# Side-chain swaps in a nanobody against a Streptomyces DUF6296 protein

The starting design was a 126-residue nanobody (VHH), modelled with all three CDRs against a DUF6296 family protein from Streptomyces, possibly a single domain of it. Every structure and outcome here came from computation rather than laboratory measurement.

Target: MPDKERGAGHVVRYELVFQEPGGEDETVLVHRTDRTGPGGNPIYTDESGIVQAEISNQAEVRIIHTSRYQQPPTVKAVRVSP

Starting design: QVQLQESGGGLVQAGGSLRLSCAASGNVPRIPAAGWYRQAPGKERELVASIFFVGLTNYADSVKGRFTISRDNAKNTVYLQMNSLKPEDTAVYYCAASIRVPSGGGGGTAKLKLYWGQGTQVTVSS

Numbering runs sequentially along each chain, not by an antibody scheme. Residues belong to the binder unless marked as the target's.

CDR1 and CDR3 met an acidic stretch, where R30 formed salt bridges with target E20 and E26, and R100 with target E24. In CDR2, F52 lay against target V51 and I63, F53 against target F18, and L56 among target I63, H65, Y69 and P73. T57 and N58 hydrogen-bonded along the target loop from I64 to S67, while framework Y37 bonded to the backbone of target S48. Each step was built on, and compared with, the current lead, the best design up to that point.

## 1. Positions 50, 53 and 112

With S50->K, F53->S and L112->Y, predicted binding was weaker. The variant could not be placed reliably on the target, so its contacts were unknown. Serine removed the ring that had rested on target F18, lysine put a long, charged side chain beside target I50, and tyrosine enlarged a residue touching target V28. Any of these could have been responsible.

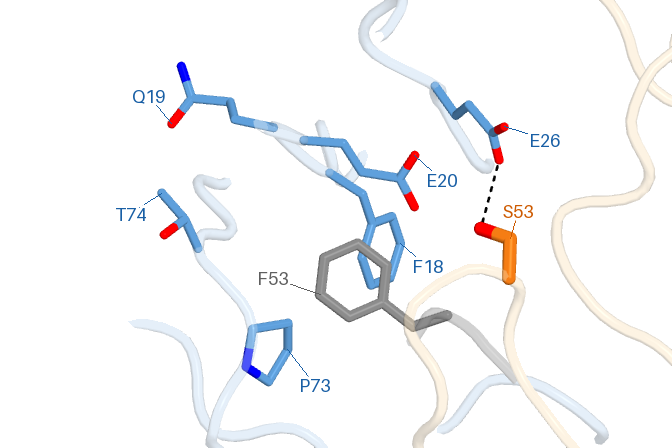
F53->S near target F18, E20 and P73, with the old side chain in gray, the new one in orange and target residues in blue. In every panel, a dashed line is a polar contact in that particular model; a bond that most other predictions lack is treated as absent in the text.

## 2. Positions 59 and 109

Y59->S and T109->Y left predicted binding about the same. Position 59 only grazed target T66 with either side chain, and Y109 lost threonine's faint contact with target T27. Elsewhere, R100 gained a hydrogen bond to the backbone of target D25 and L114 reached target E47, without evident benefit. The starting design remained the current lead.

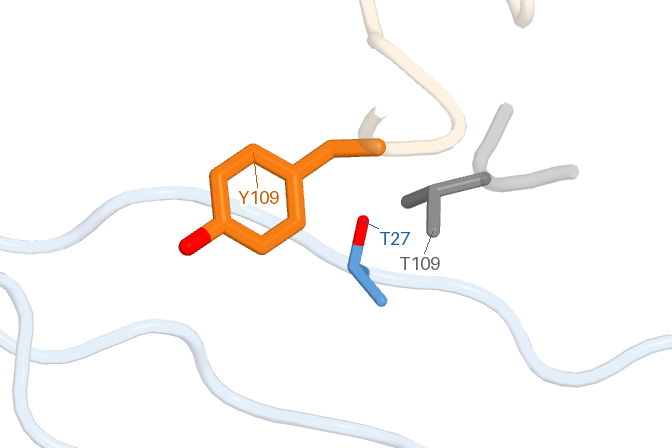
T109->Y beside target T27.

## 3. Positions 50, 58 and 96

S50->N, N58->Y and A96->S gave a poorer predicted binder. No dependable complex emerged. S50 and A96 had both brushed target I50, and the swaps added polar bulk beside that hydrophobic residue. Tyrosine also removed the N58 amide that had bonded to the backbone of target I64 and T66. These effects could not be separated.

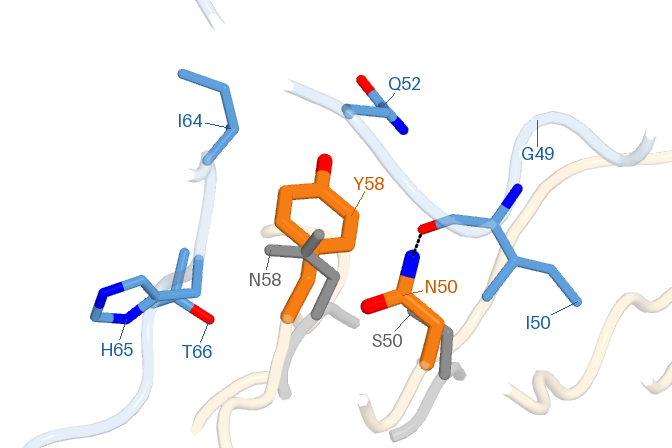
N58->Y and S50->N with target I50, I64, H65 and T66.

## 4. Positions 54 and 98

V54->D together with S98->G was expected to hurt binding. The binding mode became uncertain. V54 had leaned on target Y69, and aspartate may have been unwelcome between that ring and acidic target E20. S98 had only skimmed target D46, although glycine could have loosened CDR3.

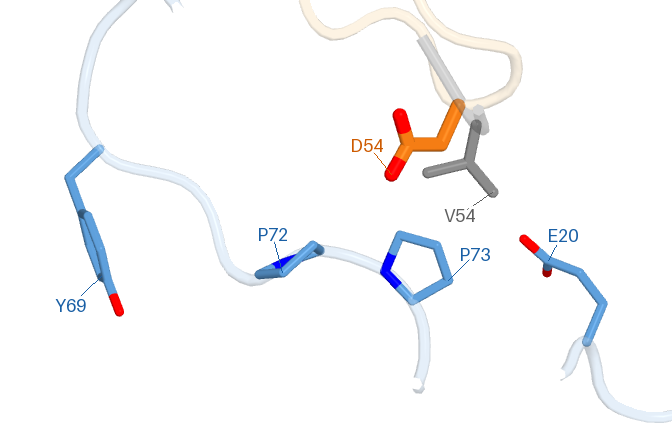
V54->D near target E20, Y69 and P73.

## 5. Positions 30 and 58

After R30->H and N58->Y, predicted binding was essentially unchanged. H30 traded the salt bridges to target E20 and E26 for a hydrogen bond to the latter. Y58 gave up asparagine's hydrogen bonds and made only light contacts, while the backbone of Y59 picked up a bond to target T66. Neither original side chain appeared indispensable, which shifted suspicion in step 3 toward positions 50 and 96. The swaps were not kept.

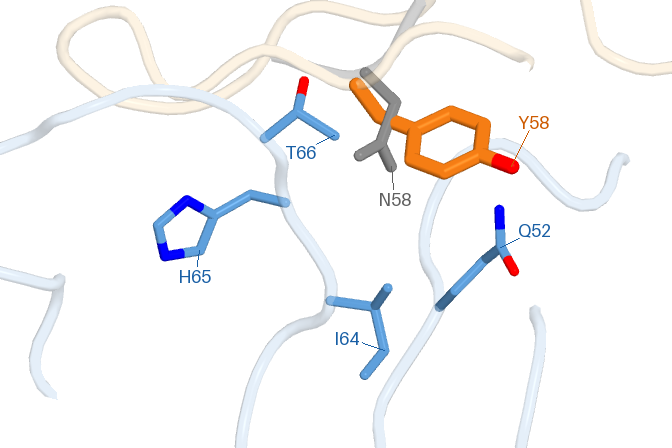
N58->Y alongside target Q52, I64, H65 and T66.

## 6. Positions 32, 52, 53 and 101

P32->L, F52->L, F53->Y and V101->L produced a comparable predicted binder. L52 and Y53 largely withdrew from the hydrophobic surface their predecessors had covered, and N58 lost its bonds to the target backbone. However, L32 moved from proline's contact with target E26 onto target F18, framework L47 reached target I50, and A110 paired with the backbone of target D25. Position 101 stayed clear of the target. Gains may have offset losses, and the current lead stood.

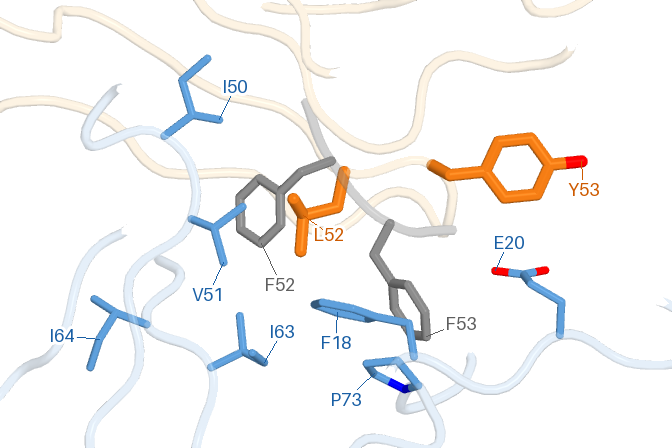
F52->L and F53->Y with target F18, E20, V51 and I63.

## 7. Positions 35, 56, 59 and 114

The combination of G35->D, L56->P, Y59->G and L114->P was predicted to diminish binding. The variant had no well-defined placement. Proline shortened the side chains that had reached the surface around target H65 and the loop at target S48, and it may have strained the backbone. Aspartate also introduced a charge next to target I50.

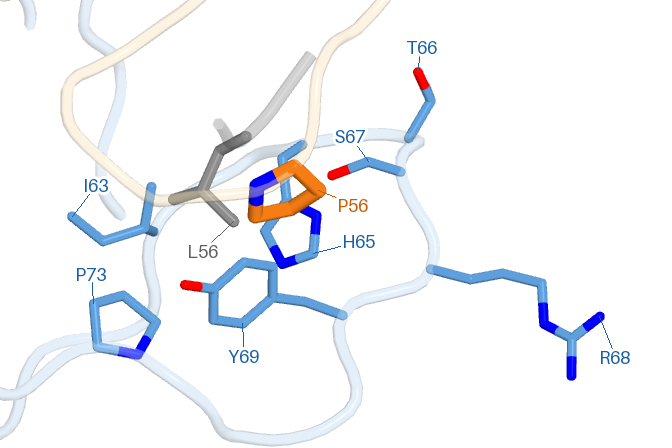
L56->P overlaid on the earlier design's pose, with target I63, H65, Y69 and P73.

## 8. Positions 33, 50, 56 and 58

A33->P, S50->R, L56->F and N58->R made for weaker predicted binding. The modelled complex was too uncertain to interpret. A33 and S50 had sat near target I50, where a rigid proline or a large cation might fit badly. Phenylalanine kept position 56 hydrophobic but changed its shape, and arginine replaced the hydrogen-bonding amide at 58. No single cause stood out.

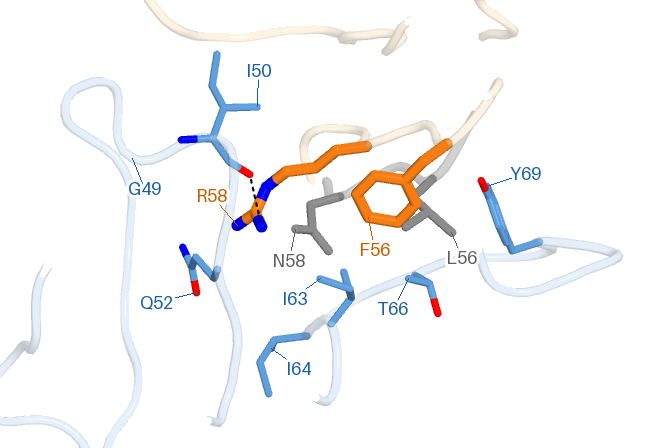
L56->F and N58->R near target I50, I63, I64, T66 and Y69.

## 9. Positions 50, 98 and 109

S50->L, S98->T and T109->S were expected to hurt binding. No trustworthy arrangement was found. The swaps at 98 and 109 were conservative and altered only marginal contacts with target D46 and T27. Lysine, asparagine, arginine and now leucine at 50 had all accompanied a decline, suggesting limited room beside target I50, although none was tested alone.

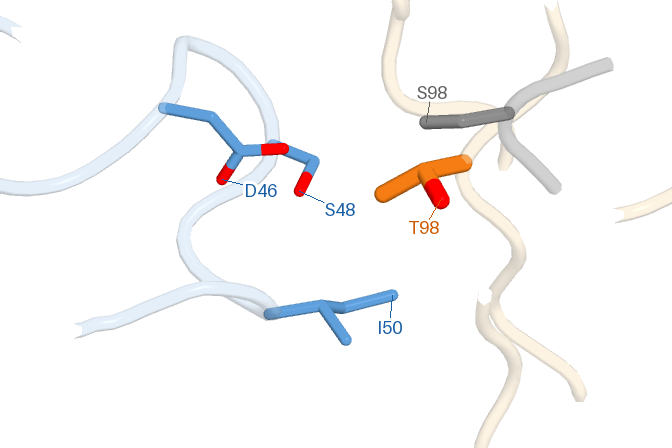
S98->T near target D46, S48 and I50.

## 10. Positions 34, 56 and 100

The variant carrying A34->V, L56->H and R100->N was a poorer predicted binder. Its position on the target was unresolved. Histidine put a polar ring where leucine had nestled among target I63, H65, Y69 and P73. Asparagine could not keep the salt bridge to target E24, and valine added bulk near target I50.

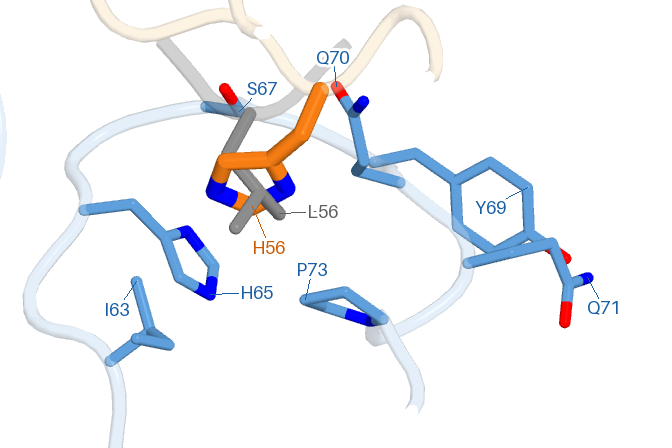
L56->H among target I63, H65, Y69 and P73.

## 11. Positions 55, 56 and 100

Predicted binding was weaker with G55->A, L56->G and R100->V. The variant again lacked a credible pose. Glycine removed the whole leucine side chain from its hydrophobic seat, a plausible cause. Alanine may also have restricted the CDR2 turn near target S67, and valine removed the charge facing target E24.

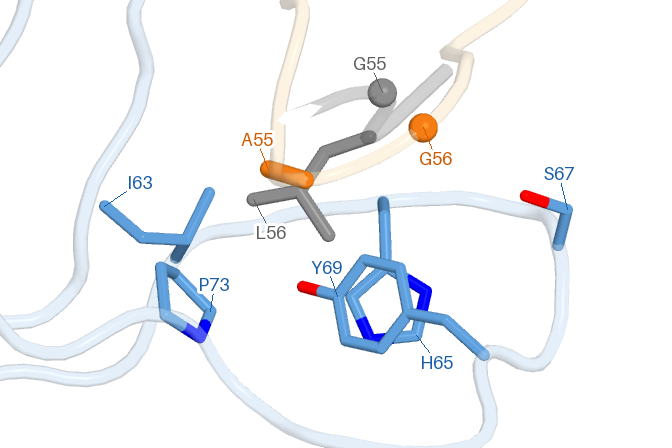
L56->G and G55->A with target I63, H65, S67, Y69 and P73.

## 12. Positions 30, 32, 33 and 57

R30->G, P32->H, A33->W and T57->Y were predicted to diminish binding. The contacts could not be assigned. Step 5 suggested that losing the R30 salt bridges was tolerable, and step 6 that P32, next to target E26, was replaceable. Tryptophan may instead have crowded target I50 and V51, or tyrosine may have disturbed the hydrogen bonds between position 57 and target T66 and S67.

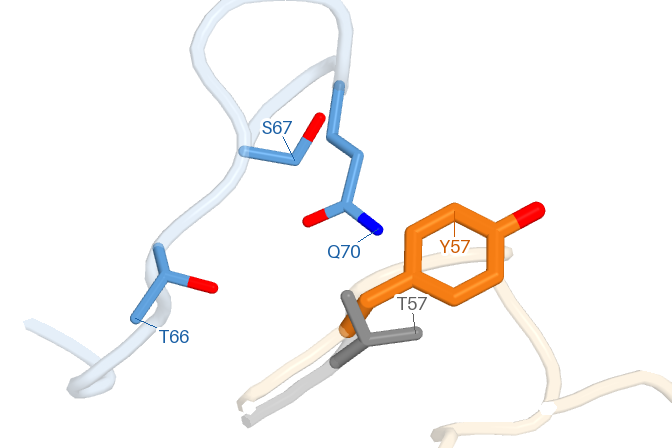
T57->Y beside target T66, S67 and Q70.

## 13. Positions 52, 56 and 58

F52->W, L56->D and N58->V yielded a poorer predicted binder. No convincing complex formed in the model. Tryptophan enlarged the ring against target V51 and I63, valine removed the amide at 58, and aspartate placed a charge on a largely hydrophobic surface. Every replacement of L56 had coincided with a decline, consistent with a good fit for leucine, though other swaps were always present.

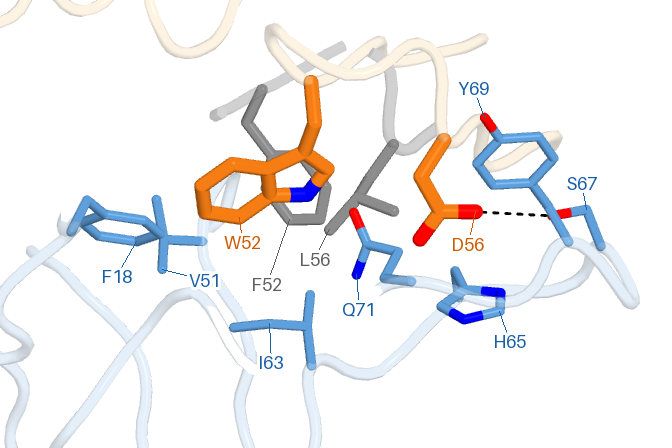
L56->D and F52->W near target V51, I63, H65 and Y69.

## 14. Positions 98, 105 and 109

With S98->L, G105->V and T109->R, predicted binding was much stronger. Where threonine had only grazed target T27, R109 lay against both that residue and target V17, probably through its long aliphatic stem, despite the like charge of nearby target K76. L98 extended serine's light touch on target D46 to target V28 and V51, and position 105 still made no lasting contact.

Elsewhere, A110 paired with the backbone of target D25, Y37 settled against target S48, and L56 reached target Q70. A better-seated CDR3 was a plausible explanation, but no swap was isolated. This variant became the current lead.

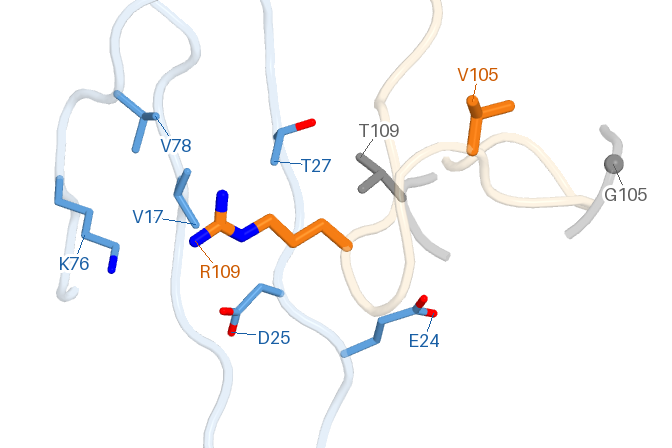
T109->R and G105->V with target V17, E24, D25, T27 and K76.

## 15. Positions 33 and 100

A33->G and R100->T were predicted to boost binding. In the current lead, R100 had formed salt bridges with target E24 and E26. T100 gave these up but stayed against target E26 and hydrogen-bonded to it. G33 still brushed target I50 but no longer target V51.

Nearby, R30 closed on target E26 as P32 eased away, F52 shifted from target I63 to target F18, F53 left target V51, and L47 met target G49. Smaller side chains may have let the loops resettle, and the result made the loss of R100 a less likely culprit in steps 10 and 11. Both swaps were carried forward.

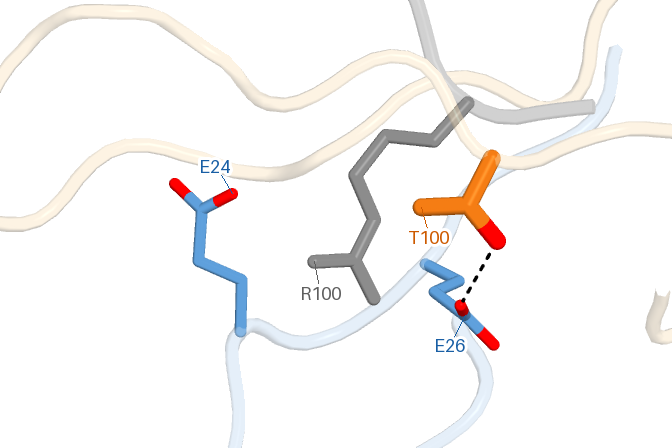
R100->T beside target E24 and E26.

## 16. Positions 33 and 114

G33->S with L114->P was expected to hurt binding. S33 lightly touched target V51 as well as target I50, while P114 kept leucine's contact with target E47 but lost target S48. Y37, L47 and S50 also lost close contact with target S48, G49 and I50, respectively. This loosening apparently outweighed a new salt bridge from K111 to target E15 and contacts from F52 to target I63 and W116 to target S48. The step 15 design remained the current lead.

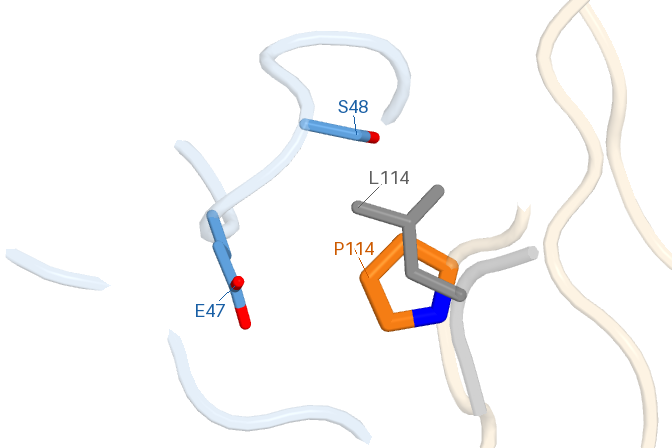
L114->P next to target E47 and S48.

## 17. Positions 32, 96, 102 and 110

P32->F, A96->L, P102->A and A110->V gave a better predicted binder. F32 spread across target F18, E26 and V28, where proline had only skimmed the glutamate. L96 turned a faint contact with target I50 into firm packing against it and target S48. V110 kept the backbone bonds to target D25 and T27 and the contact with target E24, but left target E26. A102 lost proline's slight touch on target E24.

F52 moved from target F18 onto target I50 and I63, and F53 reached target Q19. T100 lost its hydrogen bond, and Y37 eased off target S48. Added hydrophobic coverage probably drove the gain, and the swaps were retained as a group.

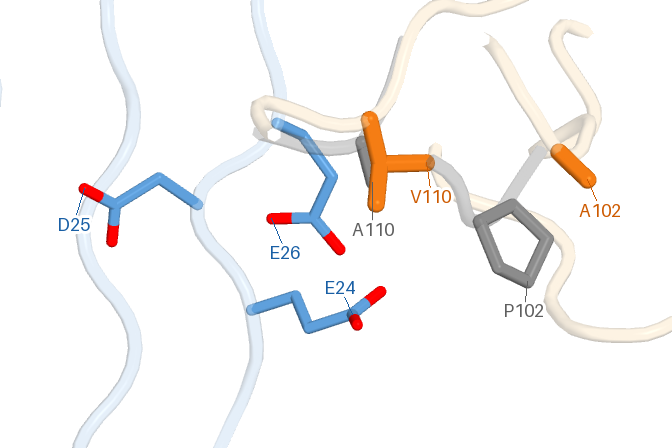
A110->V and P102->A with target E24, D25 and E26.

## The final design and what the target favors

The best design combined the swaps from steps 14, 15 and 17. Its modelled interface was confident, and its predicted binding was much stronger than that of the starting design.

Final design: QVQLQESGGGLVQAGGSLRLSCAASGNVPRIFGAGWYRQAPGKERELVASIFFVGLTNYADSVKGRFTISRDNAKNTVYLQMNSLKPEDTAVYYCLALITVASGVGGGRVKLKLYWGQGTQVTVSS

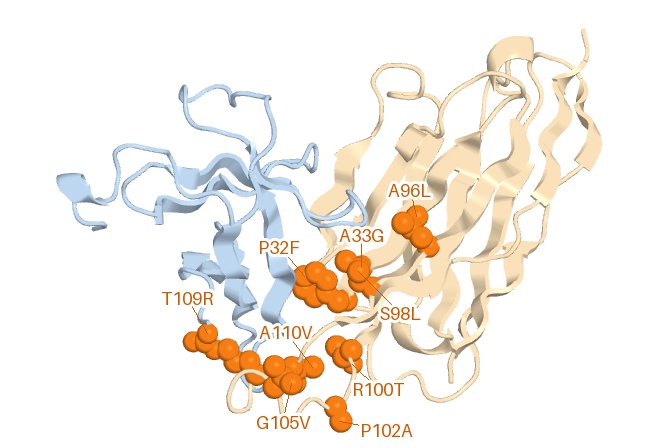
The whole final complex, with the target in pale blue, the binder in pale orange and side chains differing from the start as orange spheres.

The predictions favored hydrophobic coverage of target F18, V28, I50, V51 and I63, supplied by aromatics at 32, 52 and 53 and leucines at 96 and 98. They also favored keeping L56 against target H65 and P73, L114 against target S48, and a long side chain such as R109 across target V17 and T27. Hydrogen bonds, many through the backbone, tied T57 to target T66 and S67 and V110 to target D25 and T27. R30 and K111 formed salt bridges with target glutamates, but charge pairing seemed secondary, since histidine was tolerated at 30 and threonine at 100 accompanied a gain.

The predictions argued against enlarging G33 or S50, replacing L56, putting proline at 114, or adding charge beside target I50 or Y69. Because every step changed several residues, these preferences remained inferences from groups of swaps.